Student: What is the target, and what is its binding site like?

Tutor: It is the bacillithiol system redox-active protein YtxJ from a Planctomycetota bacterium, or possibly one domain of it. The site spans helices and loops, mixing hydrophobic and polar side chains. Every structure and binding outcome here is computed, not measured.

Student: The target sequence is: MHRAATTEADLEQLIAGSDPAWVFKHSNTCPISSAAFDEFQSYLDTRPDDQAVVVVVQTQRPLSNWIATRLKHTHQSPQVFLVRSGTVLWSASHWSITAAALITARQAAGK

The starting design, a 93-residue minibinder, is: SHPPPAEAEEMIAFFRRAIRELRVGLRRVEERNRREPSYDREDAIRAGRVMIRDFRRFIRNVHGMRRAAAREEFRIYRKYYFLLLLYIPMLLA

Here is the predicted structure of the unmutated complex.
């Protein structure tokens, strides 16, 4: 239910979109990021209509740095954002990334 | 309100030890990063600082009667406990 981001233009299109979307910054060598990613996938399984993009920090460092600048949030890894219409509705990092927190954040964004 | 279960108290003891280890170990990682900066060490330093913050928050939630928040944090830490045991030494290496 998620896509790998490859360019700033791809991410910008998702961030600027009128529907809520998830941007997940993943570390592919870090067990805490693997745990957070499991929580994120569990969440997405319950919300198949949510749009989501994953950026792998180690192999896409410039794109990861661009996200920090674009969203005005200090880089963390793992880190997840809920975005809509060019703004961050909610974010979390590390052990704060849980399926329950994602559910709560998505509900607060409304429909 | 009720005292935390015995499992929560064992987890709190582990987190207090982990906070001490993280504080000592991160000083070494920070010194290494000043001498030879790298993105991986920067990520490790940030993760370690966030872990200290999060572990302290868990202890406060248990003692501050924030039982719903503490229960969810406990579920996550218990579910991923083995990864947590591996991660702290790896982060400080």
């Amino acid at each position: 239910m998620h896509r790998a981001a490859t360019t700033e233009a791809d991410l910008e299109q998702l961030i600027a979109g009128s529907d809520p979307a998830w941007v997940f910054k993943h570390s592919n060598t870090c067990p805490i990021s693997s745990a957070a990613f499991d929580e994120f996938q569990s969440y997405l399984d319950t919300r198949p209509d949510d749009q989501a993009v994953v950026v792998v920090v180690q192999t896409q460092r410039p794109l990861s740095n661009w996200i920090a600048t674009r969203l005005k949030h200090t880089h963390q890894s793992p880190q997840v954002f809920l975005v809509r219409s060019g703004t961050v509705l909610w974010s979390a990092s590390h052990w704060s990334i849980t399926a329950a927190a994602l559910i709560t954040a998505r509900q607060a964004a409304g429909k | 309100s009720h005292p935390p279960p015995a499992e929560a108290e064992e987890m709190i003891a582990f987190f207090r030890r982990a906070i001490r280890e993280l504080r000592v170990g991160l000083r070494r990682v920070e010194e290494r990063n000043r001498r030879e900066p790298s993105y991986d060490r920067e990520d490790a330093i940030r993760a370690g600082r966030v872990m200290i913050r999060d572990f302290r928050r868990f202890i406060r939630n248990v003692h501050g009667m924030r039982r719903a928040a503490a229960r969810e944090e406990f579920r996550i830490y218990r579910k991923y406990y083995f990864l947590l045991l591996l991660y702290i030494p790896m982060l400080l290496a």

What happens with Asp54→Ser + Gly64→Arg in the binder?

Tutor: Both sit in helix 2, where Asp54 grazes the target's Trp95 and Ser96 and Gly64 makes no lasting contact. Predicted affinity falls, so the start remains the running best. The variant cannot be placed reliably on the target, and this step alone cannot separate the two substitutions.

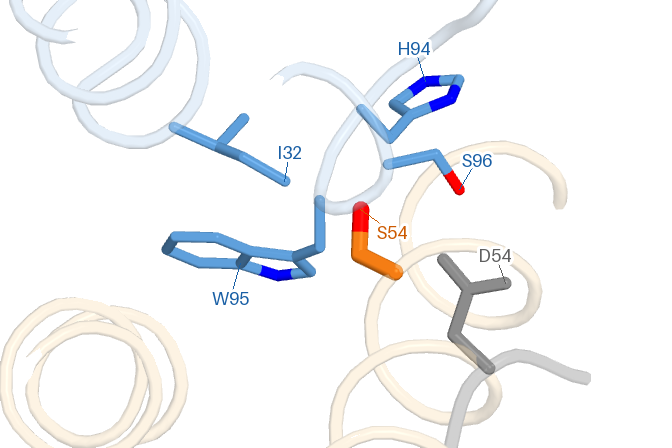
Asp54→Ser overlaid on the earlier pose near target Trp95 and Ser96, with the old side chain gray, the new one orange and target residues blue. Dashes in these pictures mark polar contacts in a single prediction; the text counts only contacts that most of the models share.

Student: What about Asp54→Leu + Leu83→Ile?

Tutor: Asp54 is peripheral, while Leu83, in helix 3, rests on the target's Pro31. The pair is predicted to be harmful. No dependable binding arrangement emerges, so contacts cannot explain why.

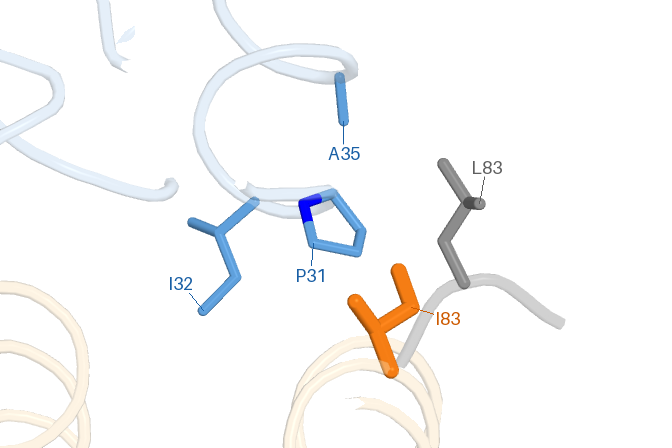
Leu83→Ile beside target Pro31, Ile32 and Ala35.

Student: And Met51→Asp + Asp54→Pro?

Tutor: Both original residues brush the target's Trp95 from helix 2. Predicted affinity falls, and the binder's placement is uncertain. Proline may disrupt the helix, or aspartate may sit poorly beside the tryptophan.

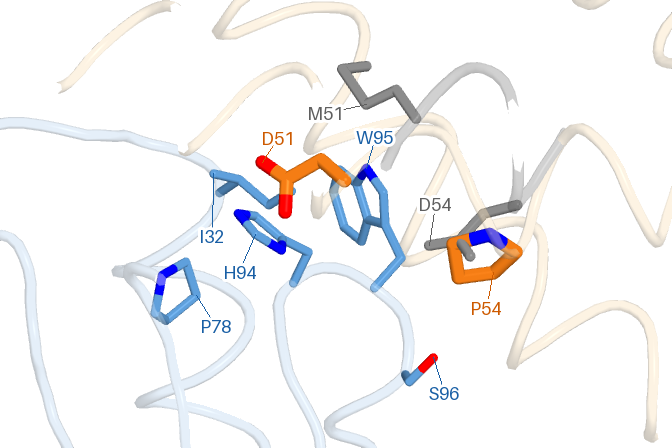
Met51→Asp + Asp54→Pro overlaid on the earlier pose near target His94, Trp95 and Ser96.

Student: How does Asp54→Thr + Tyr87→Lys fare?

Tutor: Besides the peripheral aspartate, this replaces a helix 3 tyrosine lying against the target's Cys30, Pro31 and Ile32. The step is predicted to be harmful, with no trustworthy model of the complex. Lysine may be a poor replacement for a ring on that nonpolar patch, though threonine could contribute.

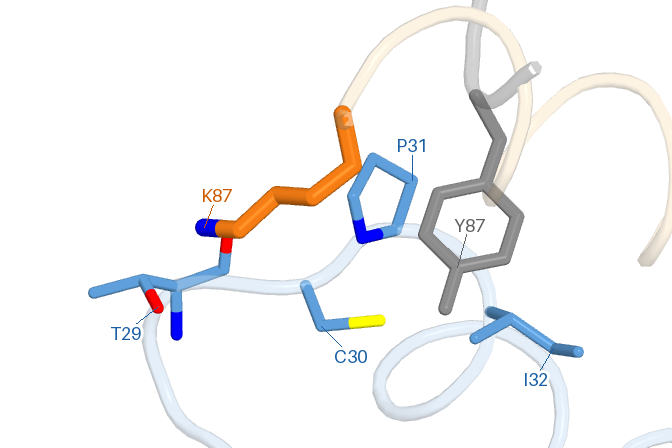
Tyr87→Lys overlaid on the earlier pose near target Cys30, Pro31 and Ile32.

Student: What does Tyr80→Lys do?

Tutor: Tyr80, in helix 3, contacts the target's Ala35 and Trp95 and hydrogen-bonds to its Glu39. Predicted affinity falls. The variant finds no convincing placement, perhaps because a flexible, charged chain cannot reproduce the ring's packing.

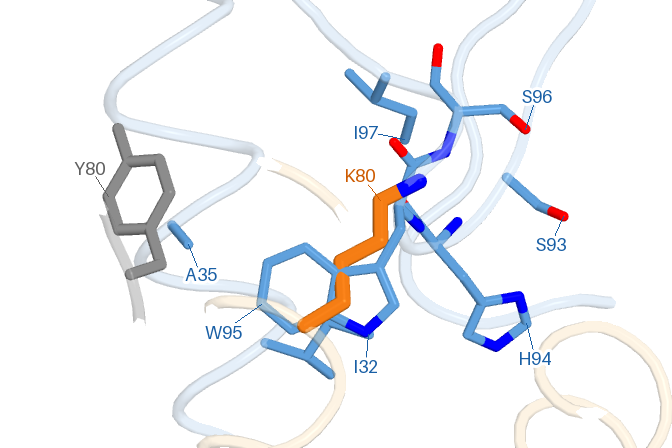
Tyr80→Lys overlaid on the earlier pose near target Ile32, Ala35 and Trp95.

Student: And Asp54→Ser alone?

Tutor: This again replaces the aspartate skimming the target's Trp95 and Ser96. Predicted affinity rises sharply, making this the running best. Ser54 only grazes Trp95, but the binder shifts. Its Asp40 trades a salt bridge with target Arg61 for hydrogen bonds to Thr29 and Gln58, and its Asp43 meets target Ser77. Binder Glu72 and Arg75 lose their contacts with target Ala100 and Glu39.

A small, uncharged residue may let the helices settle differently. The comparison also implicates Gly64→Arg in the first step's loss.

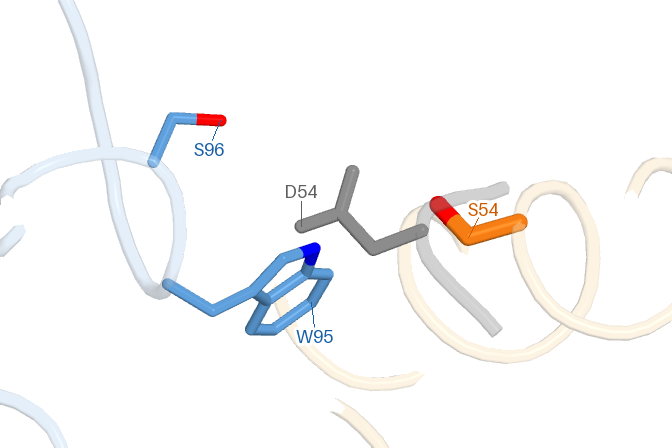
Asp54→Ser beside target Trp95 and Ser96.

Student: With Ser54 carried forward, what about Val50→Ala + Tyr87→Phe?

Tutor: Val50, in helix 2, touches the target's His94 and Trp95. Tyr87 now lies along target Thr29, Cys30 and Pro31, hydrogen-bonding to Thr29. The pair is predicted to be very harmful. Without a reliable structure, lost packing and the missing hydroxyl are both only candidate causes.

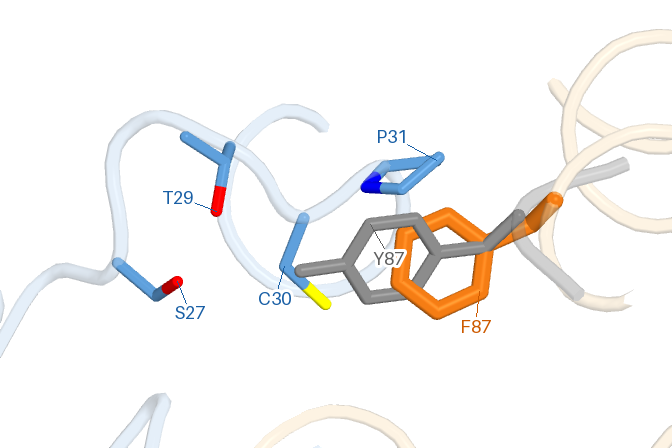
Tyr87→Phe near target Thr29, Cys30 and Pro31.

Student: What about Tyr87→Phe by itself?

Tutor: That removes just the hydroxyl that bonds to the target's Thr29. Predicted affinity falls steeply. The binder shifts, Phe87 keeps only the Pro31 contact, and binder Asp43 loses its salt bridge to target Arg61. The hydroxyl probably helps hold the binder in position.

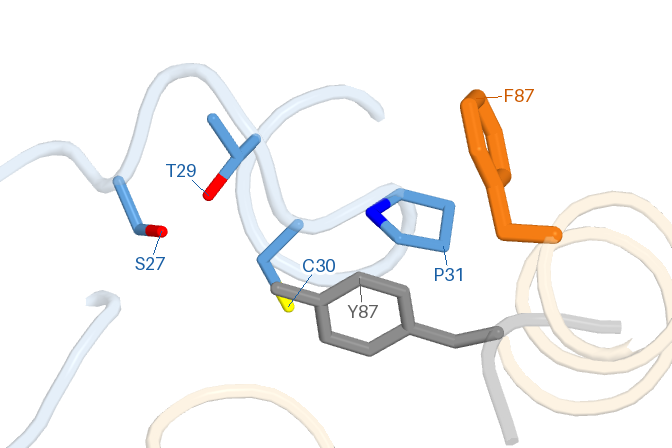
Tyr87→Phe with target Ser27, Thr29, Cys30 and Pro31.

Student: How about Ala47→Ile + Tyr77→Leu?

Tutor: Ala47, in helix 2, touches the target's His94, and Tyr77, in helix 3, leans on its Trp95. The pair is predicted to be helpful and joins Ser54 in the running best. Ile47 reaches target Ile32 and Trp95, while Leu77 stays against Trp95. Binder Ile76 also meets that tryptophan, and binder Glu42 gains a salt bridge to target Arg61. Fuller hydrophobic packing is a plausible reason, but neither substitution can be credited alone.

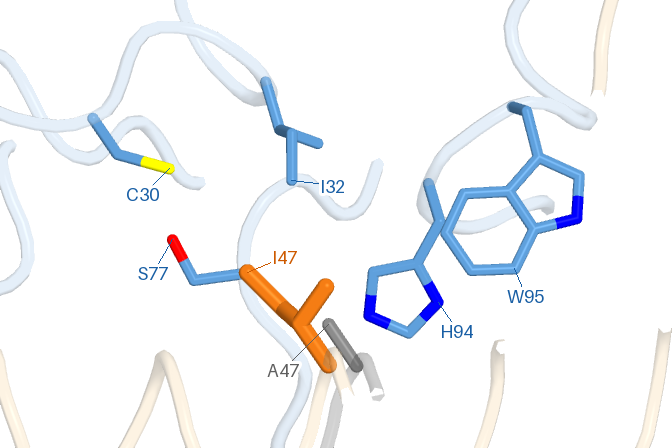
Ala47→Ile among target Ile32, His94 and Trp95.

Student: From that design, what does Lys79→Gly + Tyr87→Phe do?

Tutor: Lys79, in helix 3, just reaches the target's Ala35, and Tyr87 still bonds to its Thr29. There is a large fall in predicted affinity. Gly79 makes no stable contact, Phe87 keeps the packing without the hydrogen bond, and binder Asp43 loses its bond to target His75. The missing hydroxyl is again suspect, though glycine may also loosen the helix.

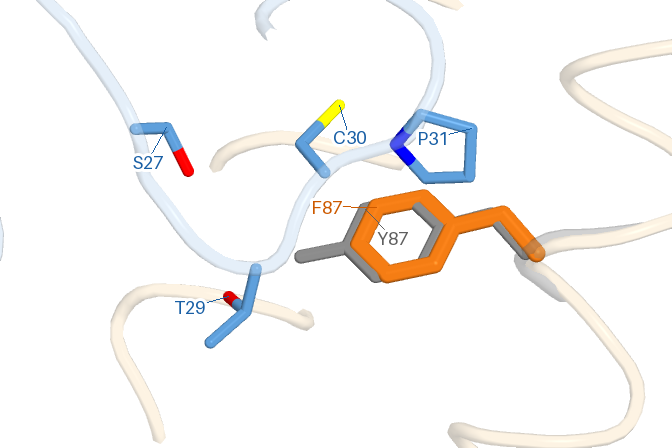
Tyr87→Phe alongside target Thr29, Cys30 and Pro31.

Student: And Arg46→Ile + Ile76→Phe?

Tutor: Arg46, in helix 2, lies against the target's Gln76, and Ile76, in helix 3, against its Trp95. This step is predicted to be strongly harmful, and no credible pose results. Phenylalanine might crowd the tryptophan, but its effect is not isolated.

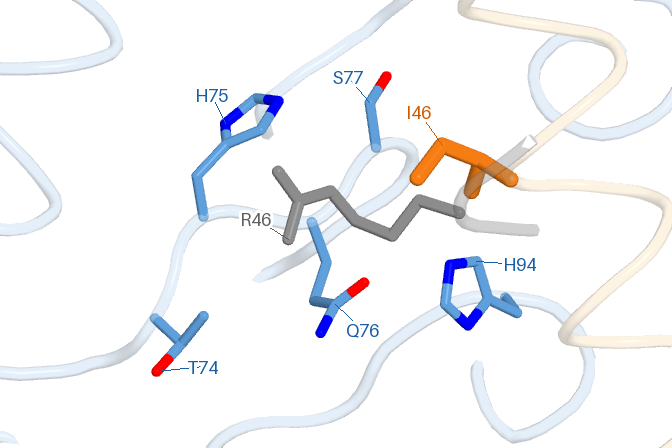
Arg46→Ile overlaid on the earlier pose near target His75, Gln76 and His94.

Student: What about Arg46→Tyr?

Tutor: This replaces the same arginine on target Gln76. It is predicted to be harmless but no gain, so the running best stands. Tyr46 touches target Gln76 and His94, while binder Glu42 and Asp43 lose their salt bridges to target Arg61. Gains and losses may cancel.

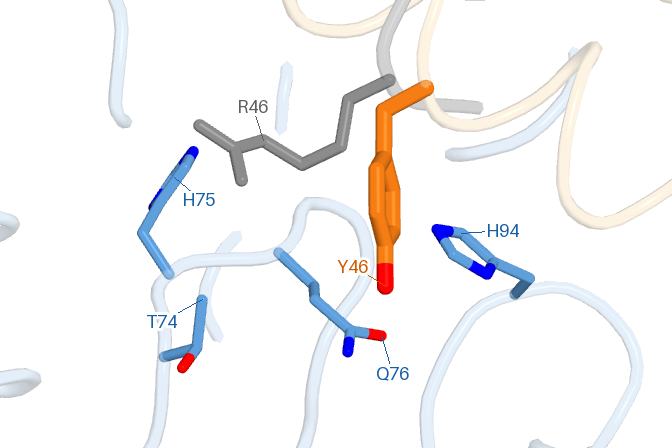
Arg46→Tyr beside target Gln76 and His94.

Student: How does Tyr39→Phe + Val62→Leu turn out?

Tutor: In helix 2, Tyr39 rests on the target's Arg61, while Val62 has no consistent contact. Predicted affinity is about level, and neither is kept. Phe39 still meets Arg61, though binder Glu42 loses its bridge there, and Leu62 stays off the target. The ring seems sufficient at position 39.

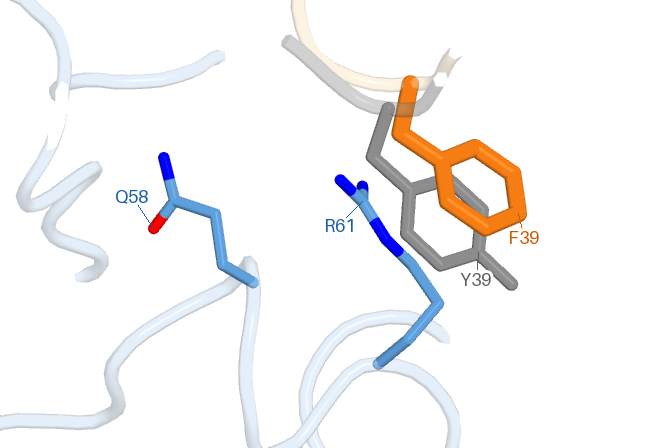
Tyr39→Phe beside target Gln58 and Arg61.

Student: What happens with Ile47→Glu?

Tutor: Ile47 sits against the target's Ile32 and Trp95. Predicted affinity falls a long way. Glu47 hydrogen-bonds to target Ser27 and Ser77 and touches Cys30, but the binder moves and its Asp40 loses the bonds to target Thr29 and Gln58. The new bonds probably cannot repay those losses and the cost of partly burying a charge.

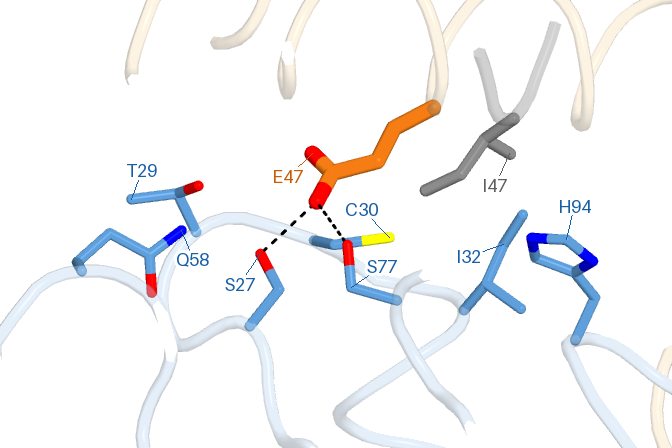
Ile47→Glu among target Ser27, Cys30, Ile32 and Ser77.

Student: And Ile47→Ser + Tyr87→Leu?

Tutor: These replace the isoleucine on target Ile32 and Trp95 and the tyrosine bonded to target Thr29. Together they are predicted to be very harmful. Ser47 hydrogen-bonds to target His94, and Leu87 retains target Cys30 and Pro31 but loses Thr29. Both reduced hydrophobic packing and the lost tyrosine bond could matter.

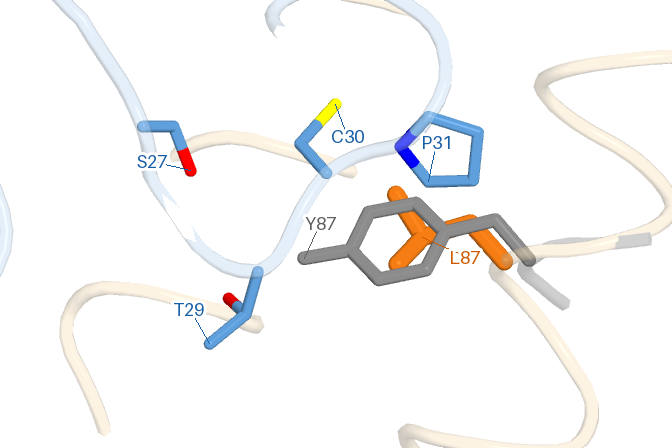
Tyr87→Leu near target Thr29, Cys30 and Pro31.

Student: What does Arg46→Gly do?

Tutor: It removes the side chain resting on the target's Gln76. Predicted affinity hardly changes, and the running best keeps arginine. Gly46 has no persistent contact, suggesting that this packing contributes little.

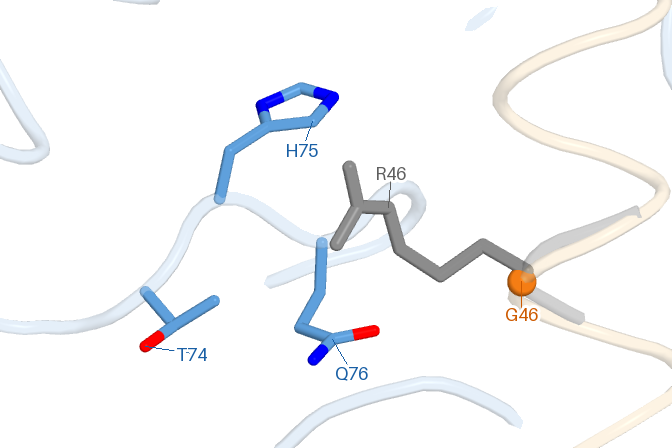
Arg46→Gly near target Thr74, His75 and Gln76.

Student: How about Leu84→Phe?

Tutor: Leu84, in helix 3, contacts the target's Ile32. The substitution is predicted to be harmless, though it is not adopted. Phe84 keeps that contact while binder Ile47 and Leu83 lose theirs with Ile32, so the ring may simply redistribute packing.

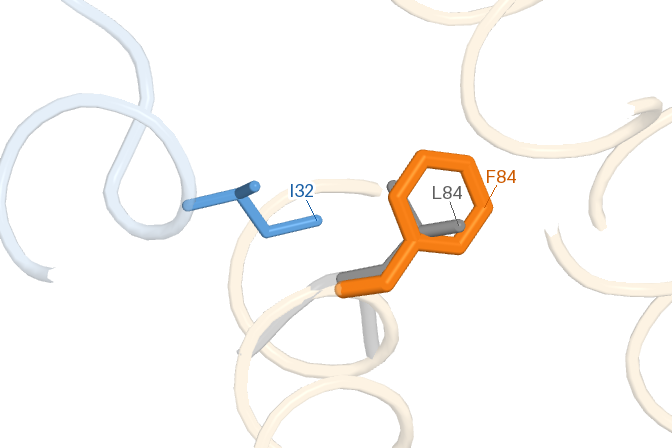
Leu84→Phe beside target Ile32.

Student: And Leu77→Trp + Leu84→Ile?

Tutor: These leucines touch the target's Trp95 and Ile32, respectively. Predicted affinity falls sharply. Trp77 stays on Trp95, and Ile84 reaches target Pro31, Ile32 and Trp95. However, the binder shifts, its Tyr39 leaves target Arg61, and its Asp40 loses both hydrogen bonds. Added bulk or altered branching may pry that end of helix 2 away.

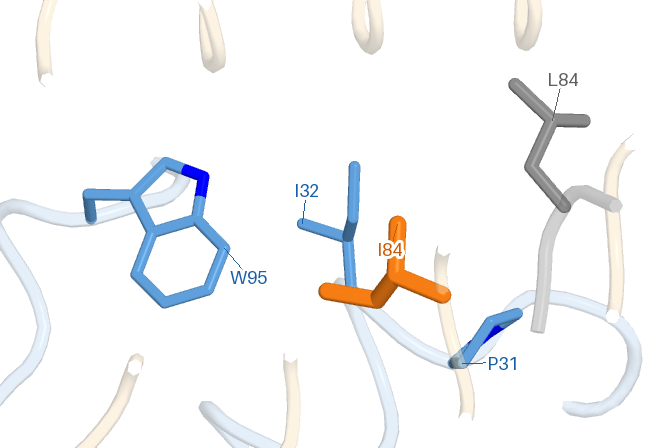
Leu84→Ile near target Pro31, Ile32 and Trp95, with the old binder overlaid on the new pose.

Student: What about Tyr39→Phe + Val50→Ala?

Tutor: Tyr39 lies on the target's Arg61, and Val50 on its His94 and Trp95. Predicted affinity holds roughly steady, leaving the running best unchanged. Phe39 keeps Arg61, Ala50 keeps only Trp95, and binder Ser54 gains a hydrogen bond to that tryptophan. Alanine appears tolerable here, which fits Tyr87→Phe driving the loss when paired with it earlier.

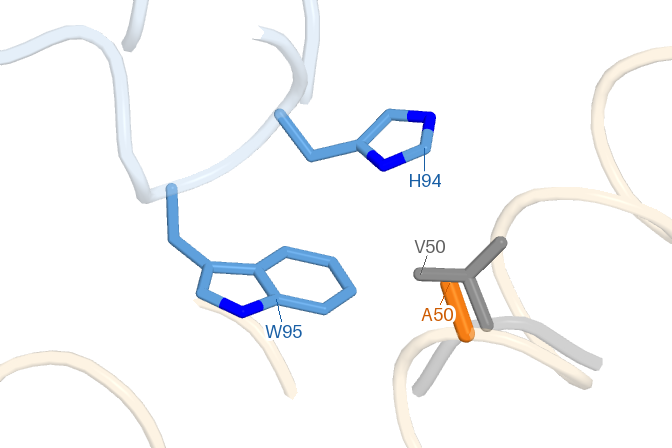
Val50→Ala beside target His94 and Trp95.

Student: Which design is best overall?

Tutor: The one carrying Ala47→Ile + Asp54→Ser + Tyr77→Leu, with predicted affinity far above the start and a confidently modelled interface. Its sequence is: SHPPPAEAEEMIAFFRRAIRELRVGLRRVEERNRREPSYDREDAIRIGRVMIRSFRRFIRNVHGMRRAAAREEFRILRKYYFLLLLYIPMLLA

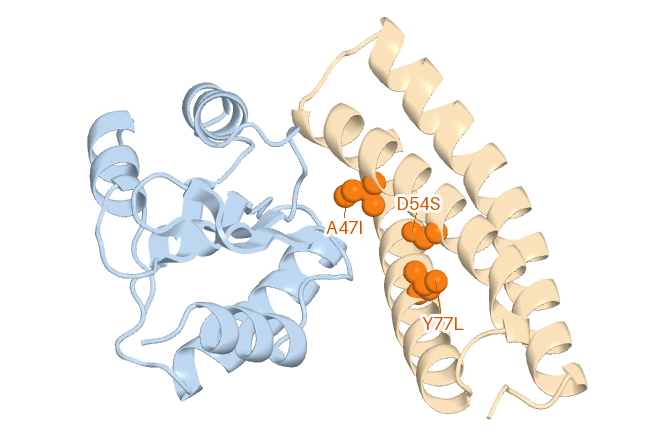
The final complex, with the target pale blue, the binder pale orange and side chains that differ from the start as orange spheres.

Student: So what does this target want from a binder?

Tutor: The predictions favor two helices presenting a hydrophobic face to the target's Pro31, Ile32 and Trp95. Binder Ile47, Val50, Met51, Ile76, Leu77, Tyr80, Leu83 and Leu84 supply it, with isoleucine at 47 and leucine at 77 favored as a pair. At its edge, position 54 does better with small, neutral serine than with aspartate.

They also favor polar anchors beside that face. The clearest is binder Tyr87, whose hydroxyl bonds to target Thr29. In the model, binder Asp40 bonds to target Thr29 and Gln58, and binder Asp43 to target Arg61 and His75, although neither aspartate is varied directly. There is some freedom: the binder tolerates phenylalanine at 39 or 84, tyrosine or glycine at 46, and alanine at 50 alongside Phe39.

The predictions argue against removing the hydroxyl at 87, or placing glutamate at 47, lysine at 80 or, apparently, arginine at 64. Larger aromatics at 76 and 77 deserve caution, though they appear only in paired substitutions. Extra local contacts do not seem to pay when they displace the polar anchors.